User: The target is a bacterial antibiotic biosynthesis monooxygenase.

Target sequence: MVIQYVRYKIEKEDAEKFIAAHRKASEELDNSEVCLGHELTQCEEDPERFILRIEWSSVEDHMNGFRKSVQFRKVFEQIGFFLDAVEEMNHYHLTDIASRRAKGNDIPLSGV

Starting binder: EDEMLKLLKKMFKVAKKIAKENGEDTSSIEDVLSKLYNMVENGDDSDPNLIYYLFYDLFEAIRKVKSKSRNKKKLRRLFAELLEELFKRYRN

Predicted complex (target, then binder):
């Protein structure tokens, strides 16, 4: 499993369109077996900045599987106009340095 | 002449200019541009997903250009125009 981080800088007037386009793209990510999860986050300190976090089963499954699929074409049709706003995009493997404090059942992790 | 072919030719010339002026290897950009040019010139639509794959490859190759020159900015602008042509051609 690898994590792709995509960092965007989105002009304020485009933020609603960006989020709406991404919401439609997320449906196609959900249709891909090699996409294990995804989330879009907005920076608290600078609302024009976003990070898309996507978990892929492997770099190879992302690049040689998903990228060649109908799901990718449909994602591209939704978000392709925002590619110029990408500042950084790379794949990362987890180290063994990770921790999560238990919060109980009342705070869902997908709530963001 | 096909507008996508015109844009691809312009992008190829700009990539060559970056290589000459900055001593940077732009062969990855040129390779993707050649694949796209051949695909569009021949009307090859046997795999409708392939053109999107190549567009993303082109985007990544342009983004990795280390030179921060007017020619990199021009390449990015031409990519945006090319992308607009792609969506006009394949809009449902």

Model: All structures and binding effects here are computed, not measured.

User: What comes of glutamine in place of the binder's Ala80 and tyrosine in place of Phe87? Ala80 has no steady contact, while Phe87 rests against target Phe76, Glu77, Gly80 and Phe81.

Model: Predicted affinity rises, and this becomes the working design. Tyr87 stays against target Phe81 and hydrogen-bonds to the Phe76 backbone, while Gln80 only grazes the target. A ring with a polar tip may suit this spot, though neither edit is tested alone.

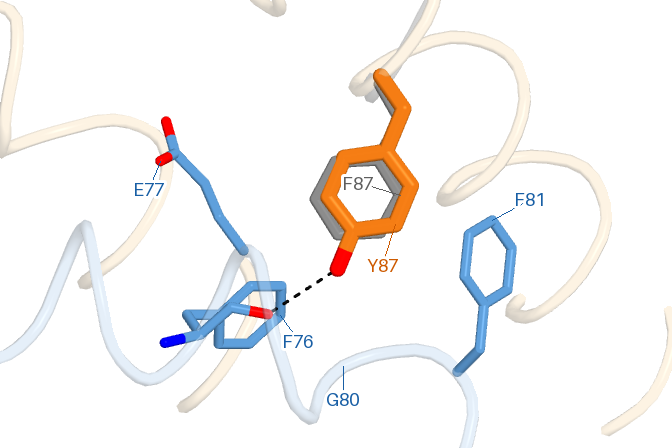
Tyrosine (new, orange) in place of binder Phe87 (old, gray), with target Phe76, Glu77, Gly80 and Phe81 (blue). In every panel, a dashed line is a polar contact in that particular model; the discussion ignores those that don't recur across predictions.

User: And tryptophan in place of binder Leu83, which touches target Phe76 and Phe81, with asparagine in place of that Tyr87?

Model: Predicted affinity falls sharply. Trp83 keeps those contacts and adds target Gly80, but Asn87 merely brushes Glu77. Losing the tyrosine's packing and hydrogen bond probably costs, and tryptophan may be too bulky.

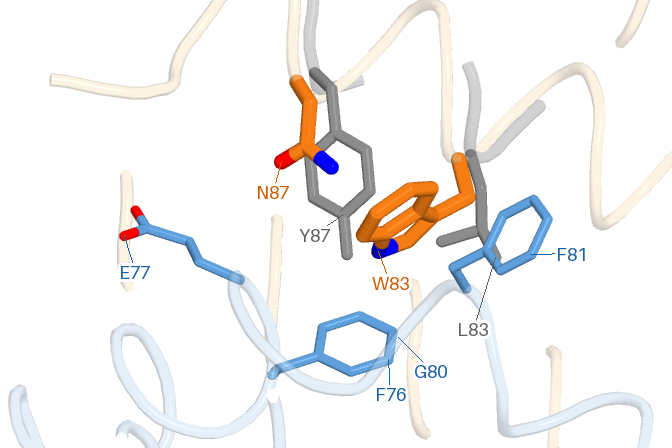
Tryptophan at binder 83 and asparagine at 87, near target Phe76 and Phe81.

User: What about histidine in place of Asn49 and phenylalanine in place of Tyr52? Asn49 touches target Ser69 and hydrogen-bonds to Arg73. Tyr52 lies against target Phe72, Arg73, Phe76 and Glu77, hydrogen-bonding to the last.

Model: The pair is computed to be strongly unfavorable. His49 touches only target Val70, and Phe52 loses Phe72 and the Glu77 bond. The missing hydrogen bonds are a likely cause.

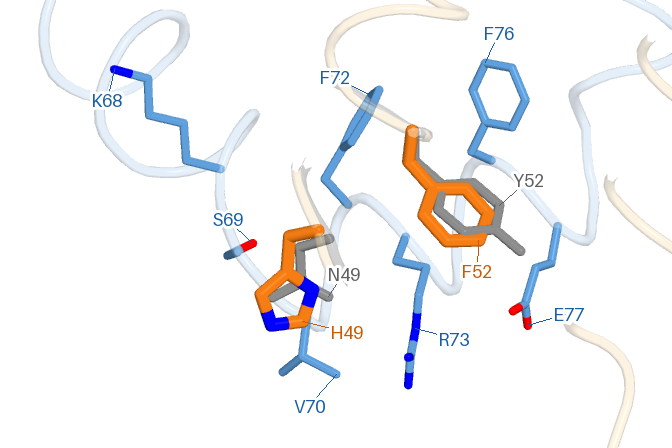
Histidine at binder 49 and phenylalanine at 52, near target Val70, Arg73 and Glu77.

User: Suppose valine goes in place of binder Leu83, against target Phe76 and Phe81, and aspartate in place of Asn92, a loop residue without steady contact?

Model: Predicted affinity rises, and both edits join the working design. Val83 keeps both aromatic partners and adds target Gly80, while Asp92 stays free. Binder Tyr87 gains packing on target Phe76 and a bond to the Glu77 backbone, so the smaller valine may let its helix settle closer.

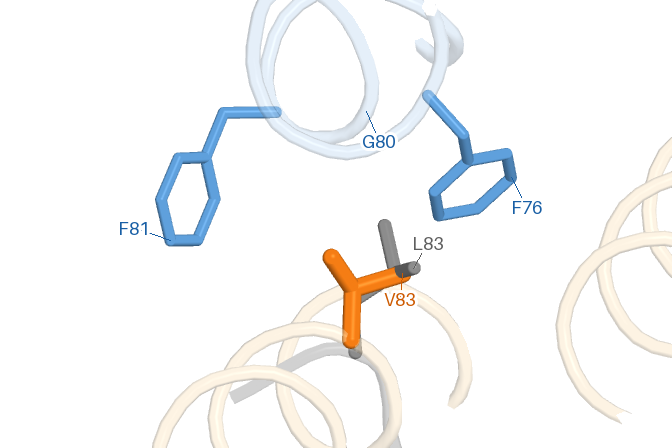
Valine in place of binder Leu83, with target Phe76, Gly80 and Phe81.

User: How does methionine in place of Tyr52 fare, with leucine in place of Tyr87? The former bonds to target Glu77, the latter to the backbone of Phe76, Glu77 and Gly80.

Model: This variant is computed to be unfavorable. Both new side chains still pack on target Phe76 and Glu77, but the hydrogen bonds vanish, suggesting that hydrophobic contact alone is insufficient.

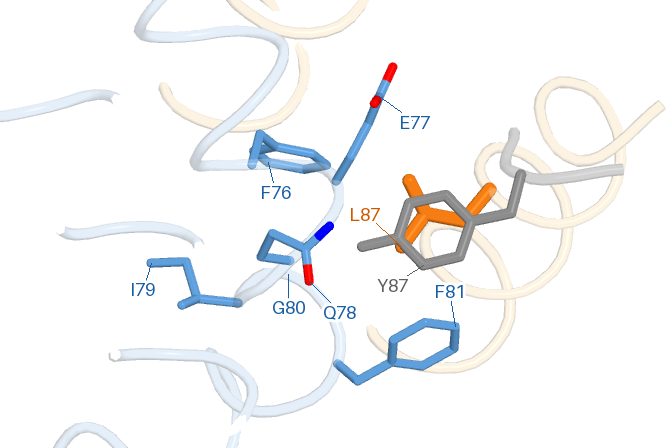
Leucine in place of binder Tyr87, with target Phe76 through Phe81.

User: And tryptophan in place of Tyr52, the partner of target Glu77, with valine in place of Phe59, which lies on target Leu83, Val86 and Met89?

Model: Predicted affinity falls steeply. Trp52 loses target Phe72 and the Glu77 bond. Val59 touches target Leu83 and Asp84 but seems too short to cover the hydrophobic patch.

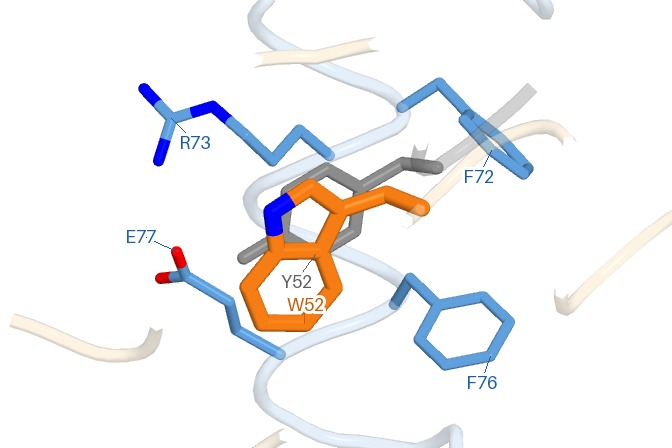
Tryptophan in place of binder Tyr52, with target Phe72, Arg73, Phe76 and Glu77.

User: What about aspartate in place of Asn49 and leucine in place of Phe59, on that same patch? Asn49 now bonds to target Arg73 and the Lys68 backbone.

Model: The computed effect is very unfavorable. Asp49 forms a salt bridge with target Arg73 but loses the backbone bond, plausibly because a carboxylate cannot donate hydrogen bonds. Leu59 retains only target Leu83.

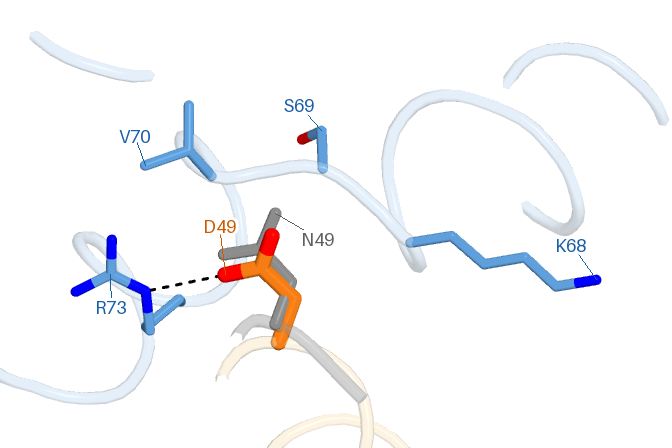
Aspartate in place of binder Asn49, with target Lys68, Ser69, Val70 and Arg73.

User: Take glutamine in place of Phe59, again on the patch, and alanine in place of Arg91, which leans on target Glu77 and bonds to its backbone.

Model: Predicted affinity falls a long way. Gln59 bonds to the backbone of target Leu83 and Val86 but leaves Met89. Ala91 makes no steady contact, and binder Tyr52 also loses target Glu77. The new polar bonds apparently cannot offset these losses.

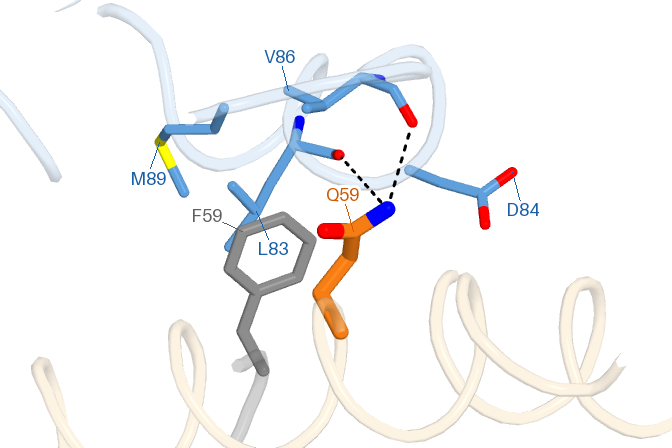
Glutamine in place of binder Phe59, with target Leu83, Asp84, Val86 and Met89.

User: What follows from glutamate in place of Pro48, which grazes target Arg73, and serine in place of Arg63, which rests on target Val86?

Model: Together they are computed to be unfavorable. Glu48 gains a salt bridge to target Arg73, but Ser63 loses touch with the target. Arginine's reach, or proline's stiffening of the loop, may matter more.

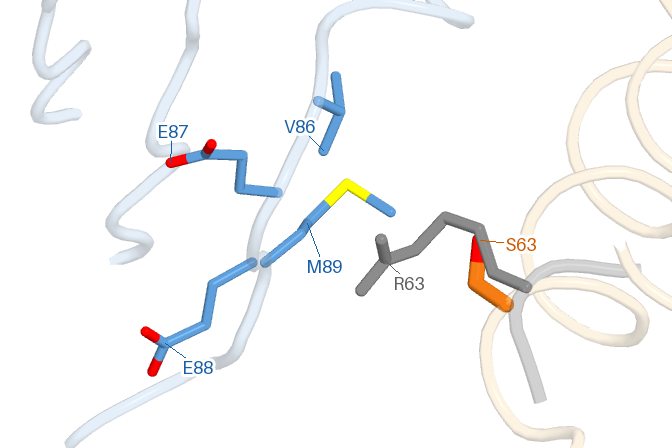
Serine in place of binder Arg63, with target Val86 through Met89.

User: And leucine in place of Asn49, the partner of target Lys68 and Arg73, with tryptophan in place of Phe59, over target Leu83, Val86 and Met89?

Model: Predicted affinity falls heavily. Leu49 lies against target Ser69, Val70 and Arg73 without hydrogen bonds. Trp59 keeps the patch and bonds to the target Leu83 backbone, but binder Glu60 and Phe79 lose their packing, perhaps crowded by the larger ring.

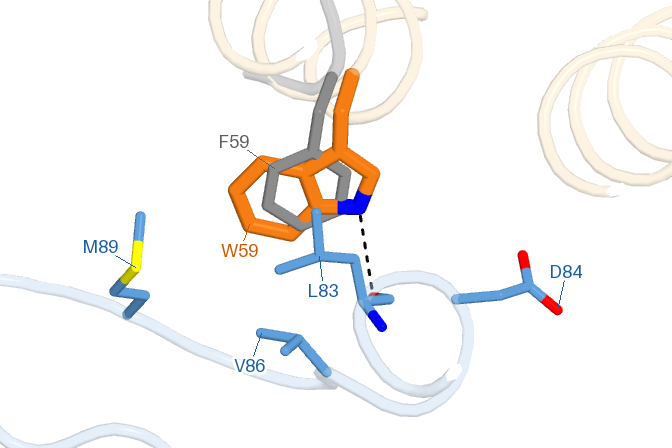
Tryptophan in place of binder Phe59, with target Leu83, Asp84, Val86 and Met89.

User: What of isoleucine in place of Tyr56 and tyrosine in place of Glu60? Tyr56 spans target Arg67, Phe72, Phe76, Leu83 and Met89. Glu60 forms a salt bridge with target Arg67 and touches Met89.

Model: They are computed to be highly unfavorable. Ile56 keeps only target Phe72 and Phe76, probably lacking reach. Tyr60 bonds to the target Met89 backbone but gives up the salt bridge.

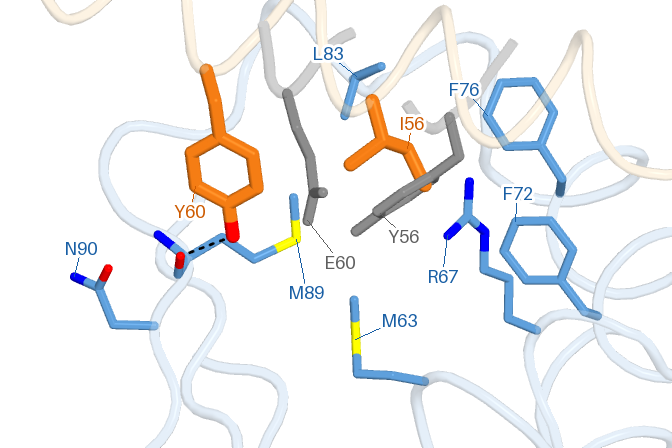
Isoleucine at binder 56 and tyrosine at 60, near target Arg67, Phe72 and Met89.

User: And methionine in place of Tyr56, in that same pocket, with valine in place of Phe79, which touches target Leu83?

Model: Predicted affinity rises, making this the working design. Met56 reaches target Arg67, Phe72, Leu83 and Met89, while Val79 has no steady contact. Binder Phe59 shifts from target Val86 toward Phe76 and Asp84, and Glu60 loses its salt bridge. A long, flexible side chain may fill the pocket while letting neighbors repack.

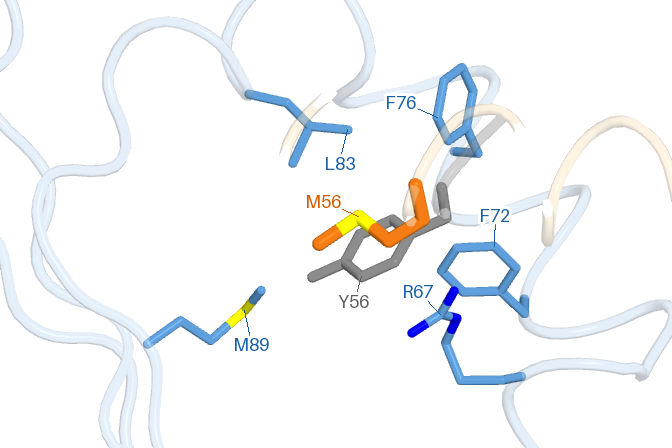
Methionine in place of binder Tyr56, with target Arg67, Phe72, Phe76, Leu83 and Met89.

User: How about arginine in place of Pro48, at the edge of target Arg73, and aspartate in place of Glu60, on target Met89?

Model: Predicted affinity falls markedly. Asp60 pairs with target Arg67 but leaves Met89, and binder Asn49 and Tyr53 lose backbone hydrogen bonds. Arg48 sits near target Arg73, so repulsion may contribute.

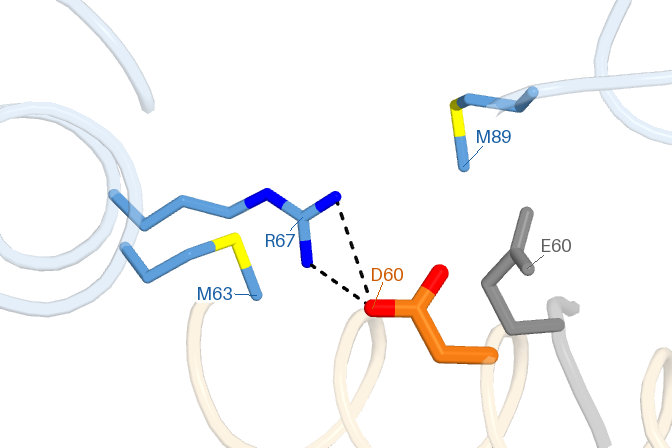
Aspartate in place of binder Glu60, with target Met63, Arg67 and Met89.

User: What about serine in place of Asp31, which has no steady contact, and phenylalanine in place of Tyr52, bonded to target Glu77?

Model: This is computed to be strongly unfavorable. Phe52 keeps target Phe72, Arg73 and Phe76 but loses Glu77. Since Ser31 also makes no steady contact, the missing hydroxyl is the likelier cause, though an effect on the fold remains possible.

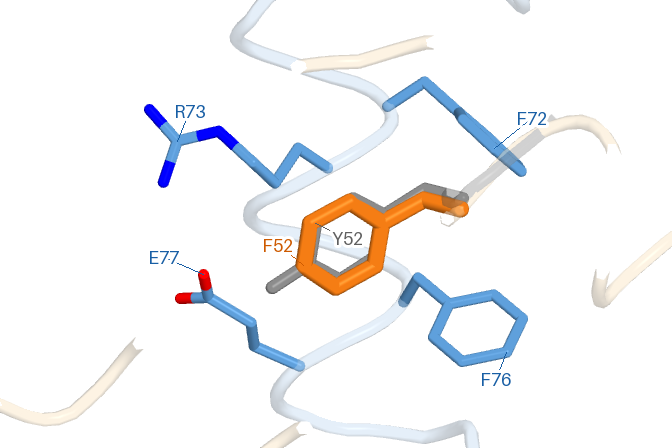
Phenylalanine in place of binder Tyr52, with target Phe72, Arg73, Phe76 and Glu77.

User: And that same phenylalanine in place of Tyr52, with phenylalanine in place of the noncontacting Val79?

Model: Predicted affinity falls. Phe79 regains target Leu83, but Phe52 lacks the Glu77 bond, and binder Asp57 loses its salt bridge to target Arg67. The hydroxyl again appears useful.

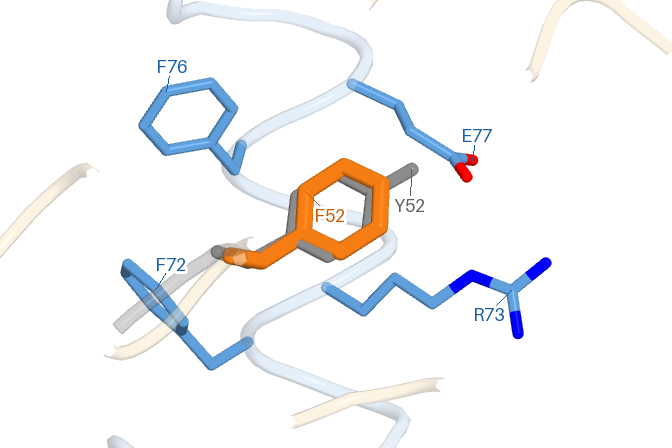
Phenylalanine in place of binder Tyr52, beside target Phe72, Arg73, Phe76 and Glu77.

User: What about glutamate in place of Asn49 and serine in place of Glu84? Asn49 touches target Lys68 and Ser69, bonding to the Lys68 backbone, and Glu84 rests on target Phe81.

Model: The variant is computed to be unfavorable. Glu49 adds target Val70 and a salt bridge to Arg73 but loses the backbone bond, while Ser84 hardly reaches Phe81. Either loss could outweigh the charge pair.

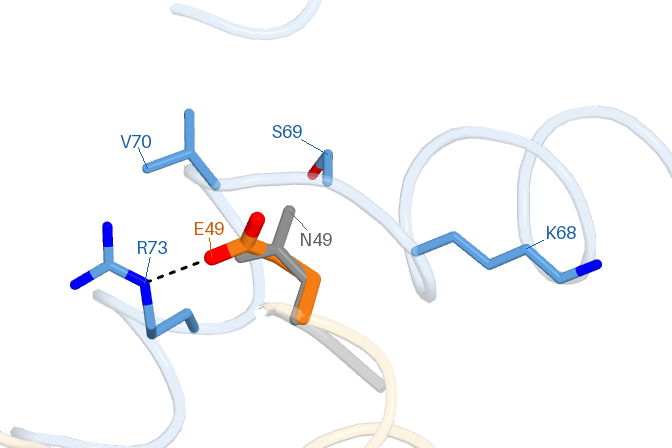
Glutamate in place of binder Asn49, with target Lys68, Ser69, Val70 and Arg73.

User: Which design comes out best?

Model: The working design with Met56, Val79, Gln80, Val83, Tyr87 and Asp92. Its predicted affinity is far above the start's, and its interface is modelled with confidence.

Final binder: EDEMLKLLKKMFKVAKKIAKENGEDTSSIEDVLSKLYNMVENGDDSDPNLIYYLFMDLFEAIRKVKSKSRNKKKLRRLVQELVEELYKRYRD

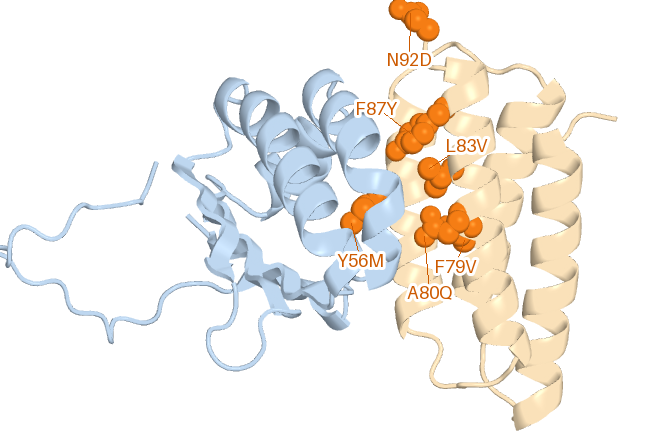
The final complex, target pale blue and binder pale orange, with changed side chains as orange spheres.

User: What does this target want from a binder?

Model: The predictions favor hydrophobic cover of target Phe72, Phe76, Phe81, Leu83 and Met89, bordered by hydrogen bonds. On the binder's third helix, that means flexible methionine at 56, phenylalanine at 59, tyrosine at 52 bonding to target Glu77, and asparagine at 49 bonding to the Lys68 backbone. On the fourth, it means compact valine at 83 and tyrosine at 87. Binder Tyr53 and Asp57, against target Arg67, and Arg76, against target Asp84, also contribute contacts but are never varied.

The predictions disfavor removing either hydroxyl at 52 or 87, resizing Phe59, shortening Arg63 or Arg91, and putting isoleucine at 56 or tryptophan at 83. Neither acidic residues at 48 or 49, facing target Arg73, nor arginine at 48 bring a predicted gain. Because edits come in pairs, each single-position preference is an inference.